The target is a tail fiber assembly protein from Enterobacterales, and the sequence shown may be just one domain of it.

Target sequence: MDKFTIINALDKNLYYTIDFIVGISGNTLPEVWTLDRLGDGYYKAQYQGAKVDPETGEATGGKWVETGGPSRDDIIAAADWQKNSAISEATTRIAPLQDAVDIGIATDEEQSSLLLWKKYRVFLNRIDTTTAPDITWPVKPL

The binder is a 90-residue minibinder.

Starting design: ELTIFIVRGPGPGNGPQSLEILSEEGTIRLFPEASPLSRSELEEELRRKLREVLSKYDLSEEEIEELVERLIEYVKESFSSEFRYLIEIQ

The two are predicted to dock like this:
């Protein structure tokens, strides 16, 4: 196994737990692991059908299967995260534009951009995330 | 002892929300957040911060650079169109 290889650690029931980087001094390999990298999009991934080498802990021959799914709370939490991240981005983009306007040196393009980002942030703040996944997201300015 | 693991976000399109580096000196977290920086500027800042953090451990310069490259590639593969991050040291 190459130095600094990223592996997927598994629990005793072959559920994914964490990405683990090997080859760092003093590290012990997880008890069960696989080189078969888990992709994005799983809530509770299981490496089904794998055979585990009892001497090394390496699991091979499995397939990644989604065994869970988002609860209503998970869906709302993801929407809250998306809303807050978008508001944070908009706030970061607005600050220098607002500064330029405040001191009277904003270009026409900066003034137009400021309006679009402020409108975007206003609509983001109006989103009720408890209606997830049925949310109409405002379009992010360029 | 340095342990590196990545916390994954829920559901499609979420990708990793942070990189956590655990040591006797505490937890160091790297996570995405909005930034006015370009993609290349963000990558350079991430490289610089990773080197700074990893230099505190018993790693050769060669090991640091290889680990930095592995982590950068992982982050780029995990974010489909763009990555942004905020570095937090605890």
């Amino acid at each position: 196994m190459d130095k600094f290889t990223i592996i997927n650690a598994l629990d005793k029931n072959l559920y994914y737990t964490i990405d683990f980087i090997v080859g760092i001094s003093g590290n012990t390999l997880p008890e069960v692991w696989t080189l078969d990298r888990l992709g994005d999009g799983y809530y509770k991934a299981q490496y089904q059908g794998a055979k585990v080498d009892p001497e090394t802990g390496e699991a091979t021959g499995g397939k990644w299967v989604e065994t869970g799914g988002p609860s209503r709370d998970d869906i709302i939490a993801a929407a809250d995260w998306q809303k807050n991240s978008a508001i944070s981005e908009a706030t970061t983009r607005i600050a220098p534009l607002q500064d330029a306007v405040d001191i009277g040196i904003a270009t026409d393009e900066e003034q137009s951009s400021l309006l679009l980002w402020k409108k975007y942030r206003v609509f983001l703040n109006r989103i009720d995330t408890t209606t997830a996944p049925d949310i109409t997201w405002p379009v992010k300015p360029l | 002892e340095l342990t590196i693991f990545i916390v994954r976000g829920p559901g499609p399109g979420n990708g990793p929300q942070s990189l956590e580096i655990l040591s006797e000196e505490g937890t160091i977290r790297l996570f995405p957040e909005a930034s006015p920086l370009s993609r290349s500027e963000l990558e350079e800042e991430l490289r610089r911060k990773l080197r700074e953090v990893l230099s505190k451990y018993d790693l050769s310069e060669e090991e640091i650079e290889e680990l930095v490259e592995r982590l950068i590639e992982y982050v780029k593969e995990s974010f489909s169109s763009e990555f942004r991050y905020l570095i937090e040291i605890q």

The site takes in target strand residues T5, I6, N8 and I18–I21, neighboring loops, and the helical residues A77, A78 and W81. Structures and outcomes alike are computed rather than measured, with every effect drawn from a model's rating of the predicted interface. Each variant is built on the best design so far, the incumbent, and compared with it.

## F5K+V7K+E63F

The starting design has no reliable pose, so its residues have no contacts to go by. What happens when F5K+V7K puts lysines on the binder's first strand and E63F adds a ring to its second helix?

The variant is expected to be a stronger binder and becomes the incumbent. A pose emerges, with K5 against target I18, K7 grazing I18, and F63 on target F4. Covering these hydrophobic residues may help, though no single mutation can be credited.

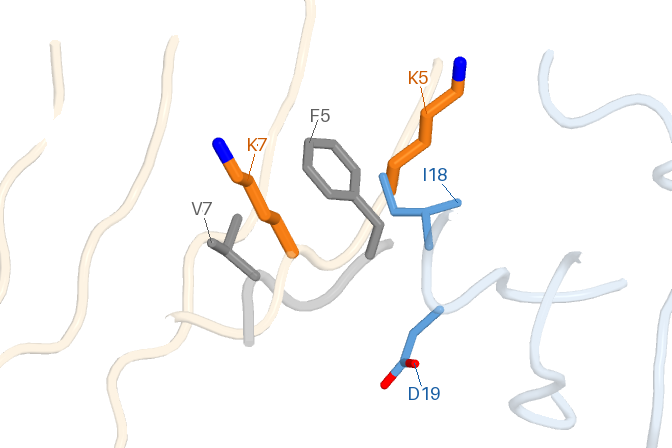
Binder mutations F5K+V7K near target I18 and D19, with old side chains gray, new ones orange and target residues blue. These views use one predicted model apiece and draw its polar contacts as dashes; the text counts only contacts that most of the models share.

## E1Y+L67M

Binder E1 hydrogen-bonds to target S25 and the backbone of G26, while L67, in the second helix, rests on target F4 and I24. How does E1Y+L67M fare?

It is predicted to bind more weakly and is dropped. No dependable pose remains. Either the lost polar contacts or the more flexible methionine could be responsible.

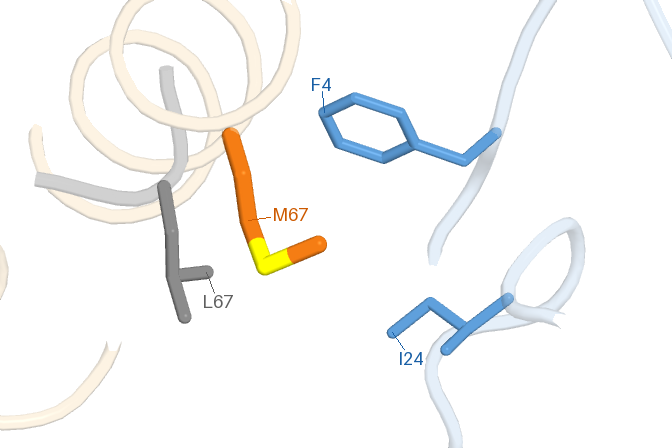
Binder mutation L67M beside target F4 and I24.

## P10K+R70K

Binder loop residue P10 lies on target Y43. In the second helix, R70 leans on target F4 and hydrogen-bonds to its backbone. What do lysines at both positions do?

P10K+R70K is predicted to bind more tightly, and both are kept. K70 forms a salt bridge with target D2 and touches F4 and I6, while K10 only brushes target D74. The pose shifts: binder T3 meets target F20 and binder I4 pairs its backbone with target I21, as contacts with target D40 and W81 are lost. The salt bridge and strand pairing are plausible sources of the gain.

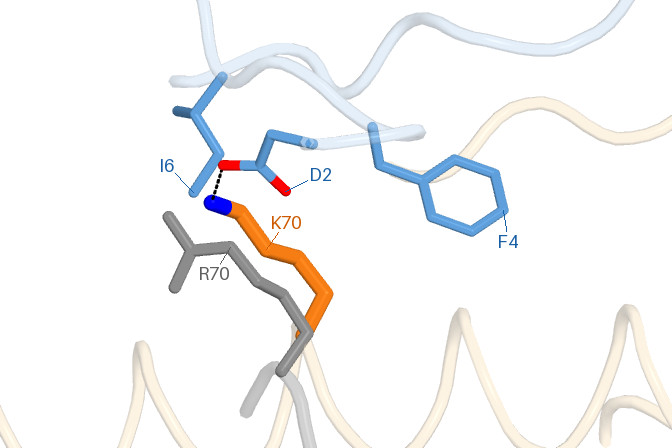
Binder mutation R70K with target D2, F4 and I6.

## E1L+R8E

Binder E1 now only skims the target's S25–N27 loop. R8, on the first strand, forms salt bridges with target D19 and D40, hydrogen-bonds to Y16 and touches L38. What follows from E1L+R8E?

This is expected to be a far weaker binder, with no credible pose, and is discarded. The likelier cause is R8E, which puts a negative charge where two aspartates had a positive partner.

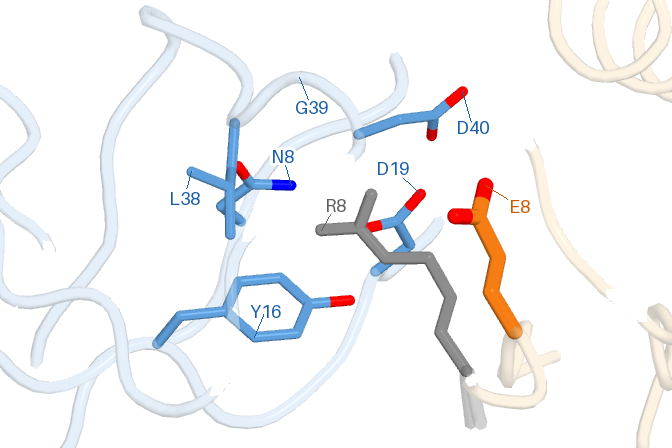
Binder mutation R8E among target N8, Y16, D19, L38, G39 and D40.

## Y74D

Y74, in the binder's second helix, lays its ring on target I6 and hydrogen-bonds to D19. What is the effect of Y74D alone?

Weaker binding is predicted, so tyrosine stays. The model no longer settles on a pose. Aspartate probably fails in both roles, being too short and polar to cover I6 and sharing the charge of D19.

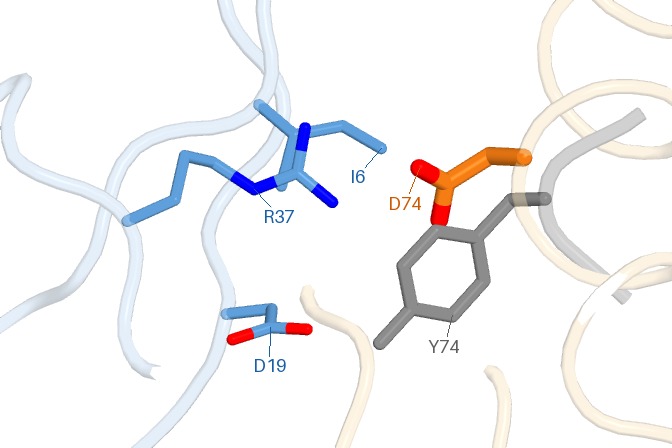
Binder mutation Y74D, laid onto the earlier design's pose, with target I6, D19 and R37.

## F63D+E66A

On the same helix, binder F63 touches target K3, F4 and I24, and E66 forms a salt bridge with K3. How does the interface respond to F63D+E66A?

The variant is expected to be a stronger binder and takes over as incumbent. D63 now supplies the salt bridge to target K3 and still touches F4, while A66 settles against F4. The two positions seem to trade jobs, though their contributions cannot be separated.

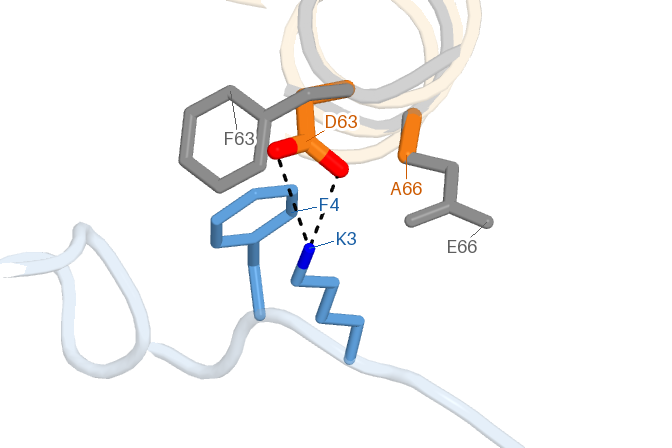
Binder mutations F63D+E66A with target K3 and F4, the old binder laid onto the new pose.

## I4R+D63G+L67V

Binder I4 pairs its backbone with target I21, and its side chain contacts I21 and I24. D63 engages target K3 and F4, and L67 covers F4 and I24. Where does I4R+D63G+L67V lead?

The design is predicted to bind much more weakly, has no trustworthy pose, and is set aside. Each mutation is a suspect: arginine brings charge to a hydrophobic patch, glycine tends to destabilize helices, and valine has less reach than leucine.

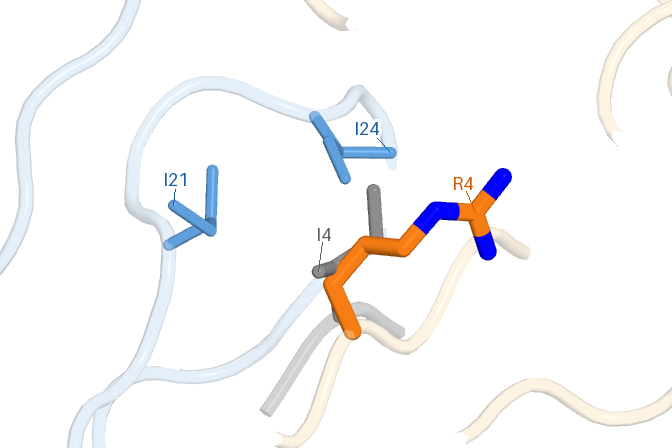
Binder mutation I4R, laid onto the earlier design's pose, with target I21 and I24.

## E33K+L67I+K70R

Binder loop residue E33 barely reaches target S88. L67 sits on target F4 and I24, and K70 bridges to D2 while touching I6. What comes of E33K+L67I+K70R?

A weaker binder is expected, and the incumbent stands. K33 remains peripheral and I67 keeps leucine's partners. R70 still touches target I6 but loses the D2 salt bridge, and binder L2 loses a backbone hydrogen bond to target N27. Lysine may fit the space beside D2 better than arginine does, although the other mutations could contribute.

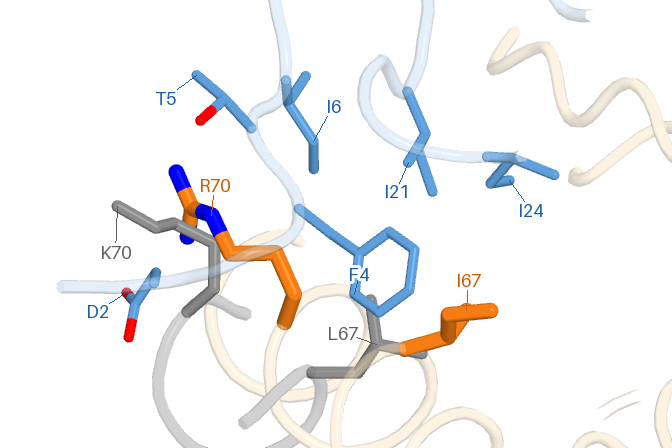
Binder mutations K70R+L67I with target D2, F4, T5, I6, I21 and I24.

## K70E

Binder K70 again starts out paired with target D2 and resting on I6. What does reversing its charge with K70E do?

Binding is predicted to be far weaker, and lysine is retained. E70 touches target F4 and I6 and finds a salt bridge with R37, but it sits close to the negative D2. Binder L2 also loses its bond to target N27, and binder D63 its packing on target K3. Repulsion from D2, in place of attraction, appears to outweigh the new pairing.

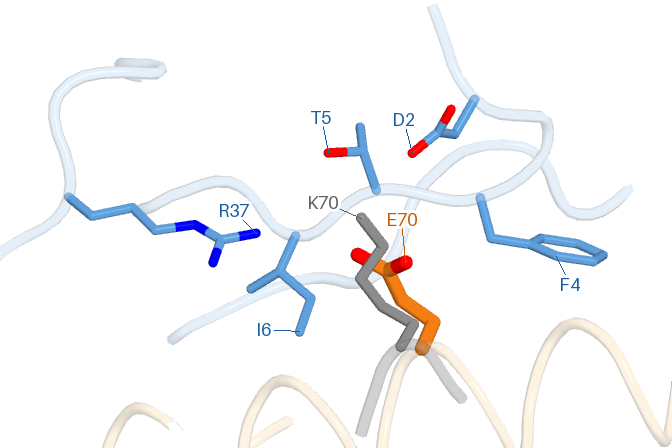
Binder mutation K70E with target D2, F4, T5, I6 and R37.

## T3L+L67W+Y74V+S81H

Binder T3 touches target F20 and hydrogen-bonds to N27, and L67 contacts target F4 and I24. Y74 lies against target I6, D19 and R37, bonding to D19, while loop residue S81 has no lasting contact. How does T3L+L67W+Y74V+S81H compare?

It is expected to be a much weaker binder and is not carried forward. No convincing pose is found. Leucine and valine cannot make the side-chain hydrogen bonds of T3 and Y74, and tryptophan may crowd position 67, but the blame cannot be assigned.

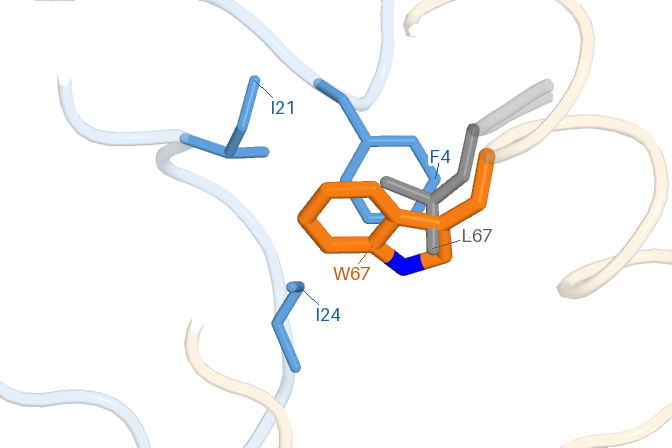
Binder mutation L67W, laid onto the earlier design's pose, with target F4, I21 and I24.

## R8D+E33D

Binder R8 forms a salt bridge with target D19 and hydrogen-bonds to Y16 and the backbone of L38 and G39. E33 just grazes target S88. What about aspartate at both positions?

R8D+E33D is predicted to bind more weakly, so neither is kept. D33 stays marginal, whereas D8 loses arginine's network and lies near the like-charged target D40. Binder I6 gains contact with target I21, but binder K10 lets go of target Y43 and D74. As with R8E, an acid seems poorly suited to this acidic pocket.

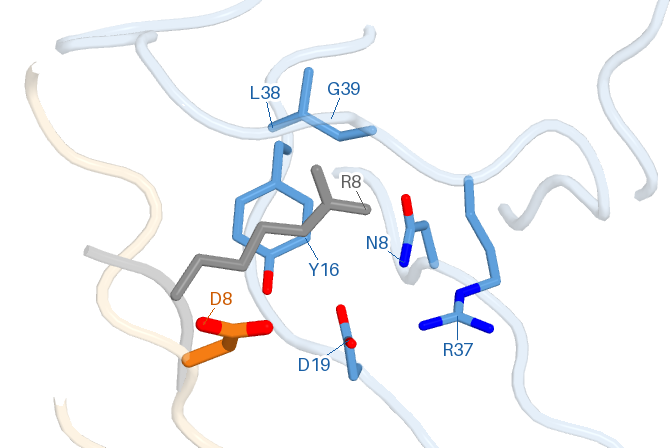
Binder mutation R8D among target N8, Y16, D19, R37, L38 and G39.

## E24P

Binder E24 sits in a loop with no steady contact with the target. Does E24P make a difference?

The variant is predicted to bind more tightly and becomes the incumbent. P24 has no steady target contact either, so the contacts do not explain the gain. Proline might stiffen the loop, but that is conjecture.

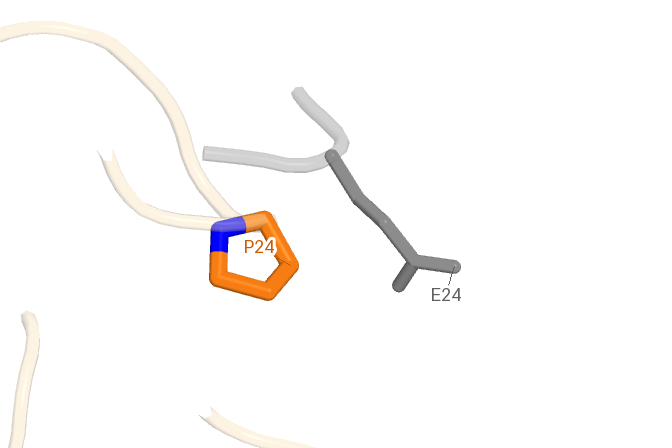
Binder mutation E24P, the old binder laid onto the new pose, with no target residue close enough to draw.

## K5M+G9E+N14P+S78H

On the binder's first strand, K5 lies over target I18 and F20, and G9 has no stable contact. Loop residue N14 brushes target D40, and helix residue S78 brushes R37 and D40. What does K5M+G9E+N14P+S78H bring?

A stronger binder is expected, and all four mutations go forward. M5 covers target I18 and F20 without lysine's charge, P14 rests on W81, and H78 hydrogen-bonds to D40. E9 has no steady partner. Binder K10 gains target G41 and Y42, and binder P12 moves from target Y43 to A77, while binder R8 stops packing on target L38 and binder Q17 on target W81. Better hydrophobic matching and the new hydrogen bond may both help, but none of the mutations is isolated.

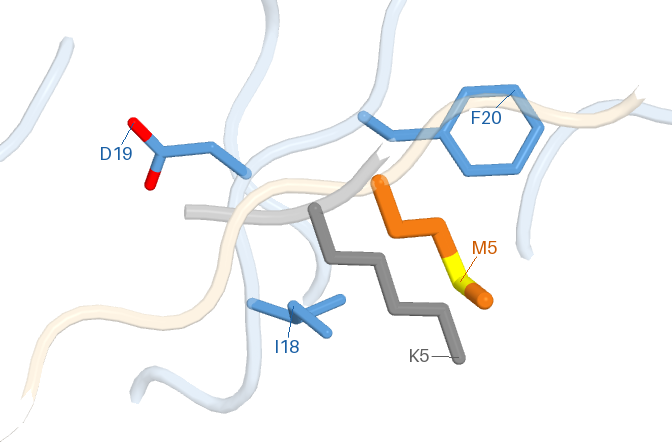
Binder mutation K5M with target I18, D19 and F20.

## D63H

Binder D63 touches target K3 and F4 and forms a salt bridge with K3. How much changes with D63H?

Predicted binding is about the same, and the incumbent keeps its place. H63 touches both residues without the salt bridge, and binder F83 loses contact with target W81. The bridge therefore seems dispensable when the packing is preserved.

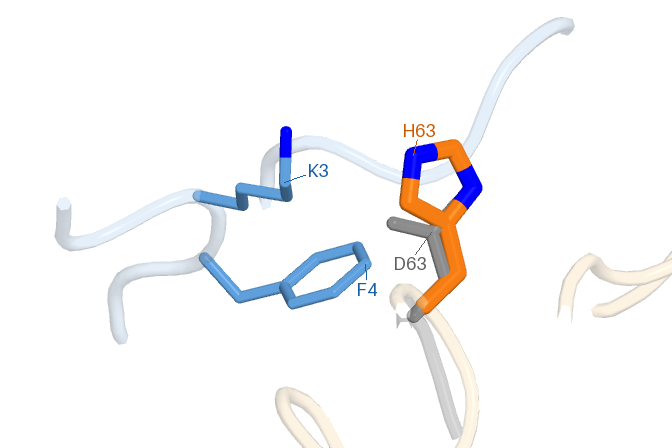
Binder mutation D63H beside target K3 and F4.

## P16A+D63E+K70Q+Y74I

Binder loop residue P16 rests on target D40, and D63 pairs with target K3. K70 engages target D2, I6 and the F4 backbone, while Y74 covers I6 and bonds to D19. What is the result of P16A+D63E+K70Q+Y74I?

This variant is expected to be a weaker binder and is left behind. A16 hardly reaches target D40, and E63 has no steady partner. Q70 keeps the F4 backbone bond but loses D2, and I74 keeps I6 but loses D19. Binder R8 also loses its bond to target G39, and binder L67 its contact with target I21. These losses probably add up.

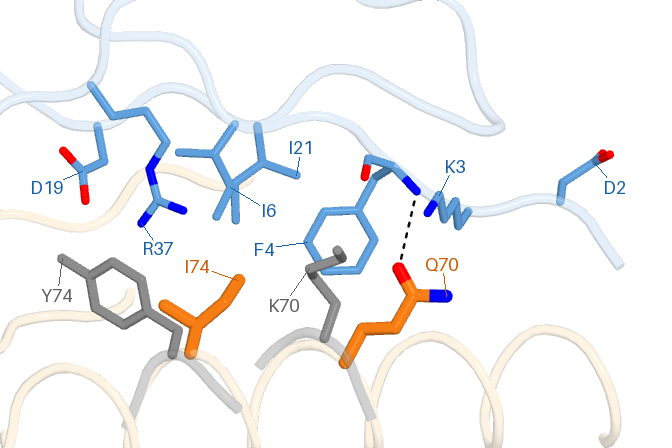
Binder mutations K70Q+Y74I with target D2, K3, F4, I6, D19, I21 and R37.

## E65D

E65 lies in the binder's second helix and makes no lasting target contact. Does shortening it with E65D matter?

The variant is predicted to bind about as tightly as the incumbent, which stays. D65 also has no steady contact, as might be expected of a conservative swap away from the interface.

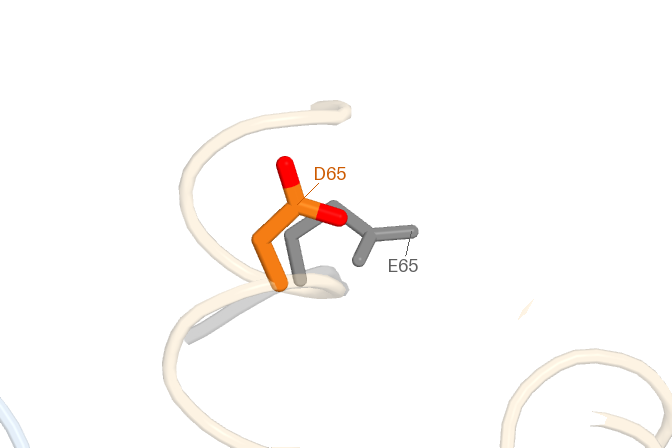
Binder mutation E65D, with no target residue close enough to draw.

## What the target wants

The best design is the K5M+G9E+N14P+S78H variant, which also carries V7K, P10K, E24P, E66A, R70K and aspartate at position 63. It has a confidently modelled interface and is predicted to bind far more tightly than the start.

Final design: ELTIMIKREKGPGPGPQSLEILSPEGTIRLFPEASPLSRSELEEELRRKLREVLSKYDLSEEDIEALVEKLIEYVKEHFSSEFRYLIEIQ

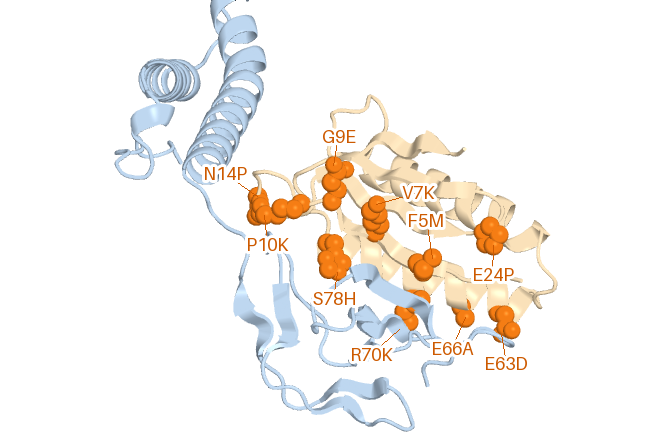
The final complex, target pale blue and binder pale orange, with side chains that differ from the start as orange spheres.

The predictions favor a binder strand that pairs with the target's own, through backbone bonds from binder I4 to target I21 and from binder I6 to target D19. Hydrophobic side chains suit the surface alongside: binder L2 and I4 on target I24, M5 on target I18 and F20, and A66, L67 and L71 over target F4 and I21. Every variant replacing L67 is predicted to bind more weakly, though each carries other mutations too.

The target's acidic residues are best met by positive charges or hydrogen-bond donors. The clearest cases are binder K70, beside target D2, and binder Y74, whose ring covers target I6 while its hydroxyl reaches D19. Binder R8 between target D19 and D40 is also well supported. With less direct evidence, binder H78 suits target D40, and binder P12, P14 and F83 cover target W81. Position 63 accepts aspartate or histidine, position 65 either acid, and proline at 24 is favored for reasons the contacts do not reveal.

Above all, the predictions argue against acids at binder positions 8, 70 and 74. More tentatively, they disfavor charge at position 4 and any change in the size or shape of L67.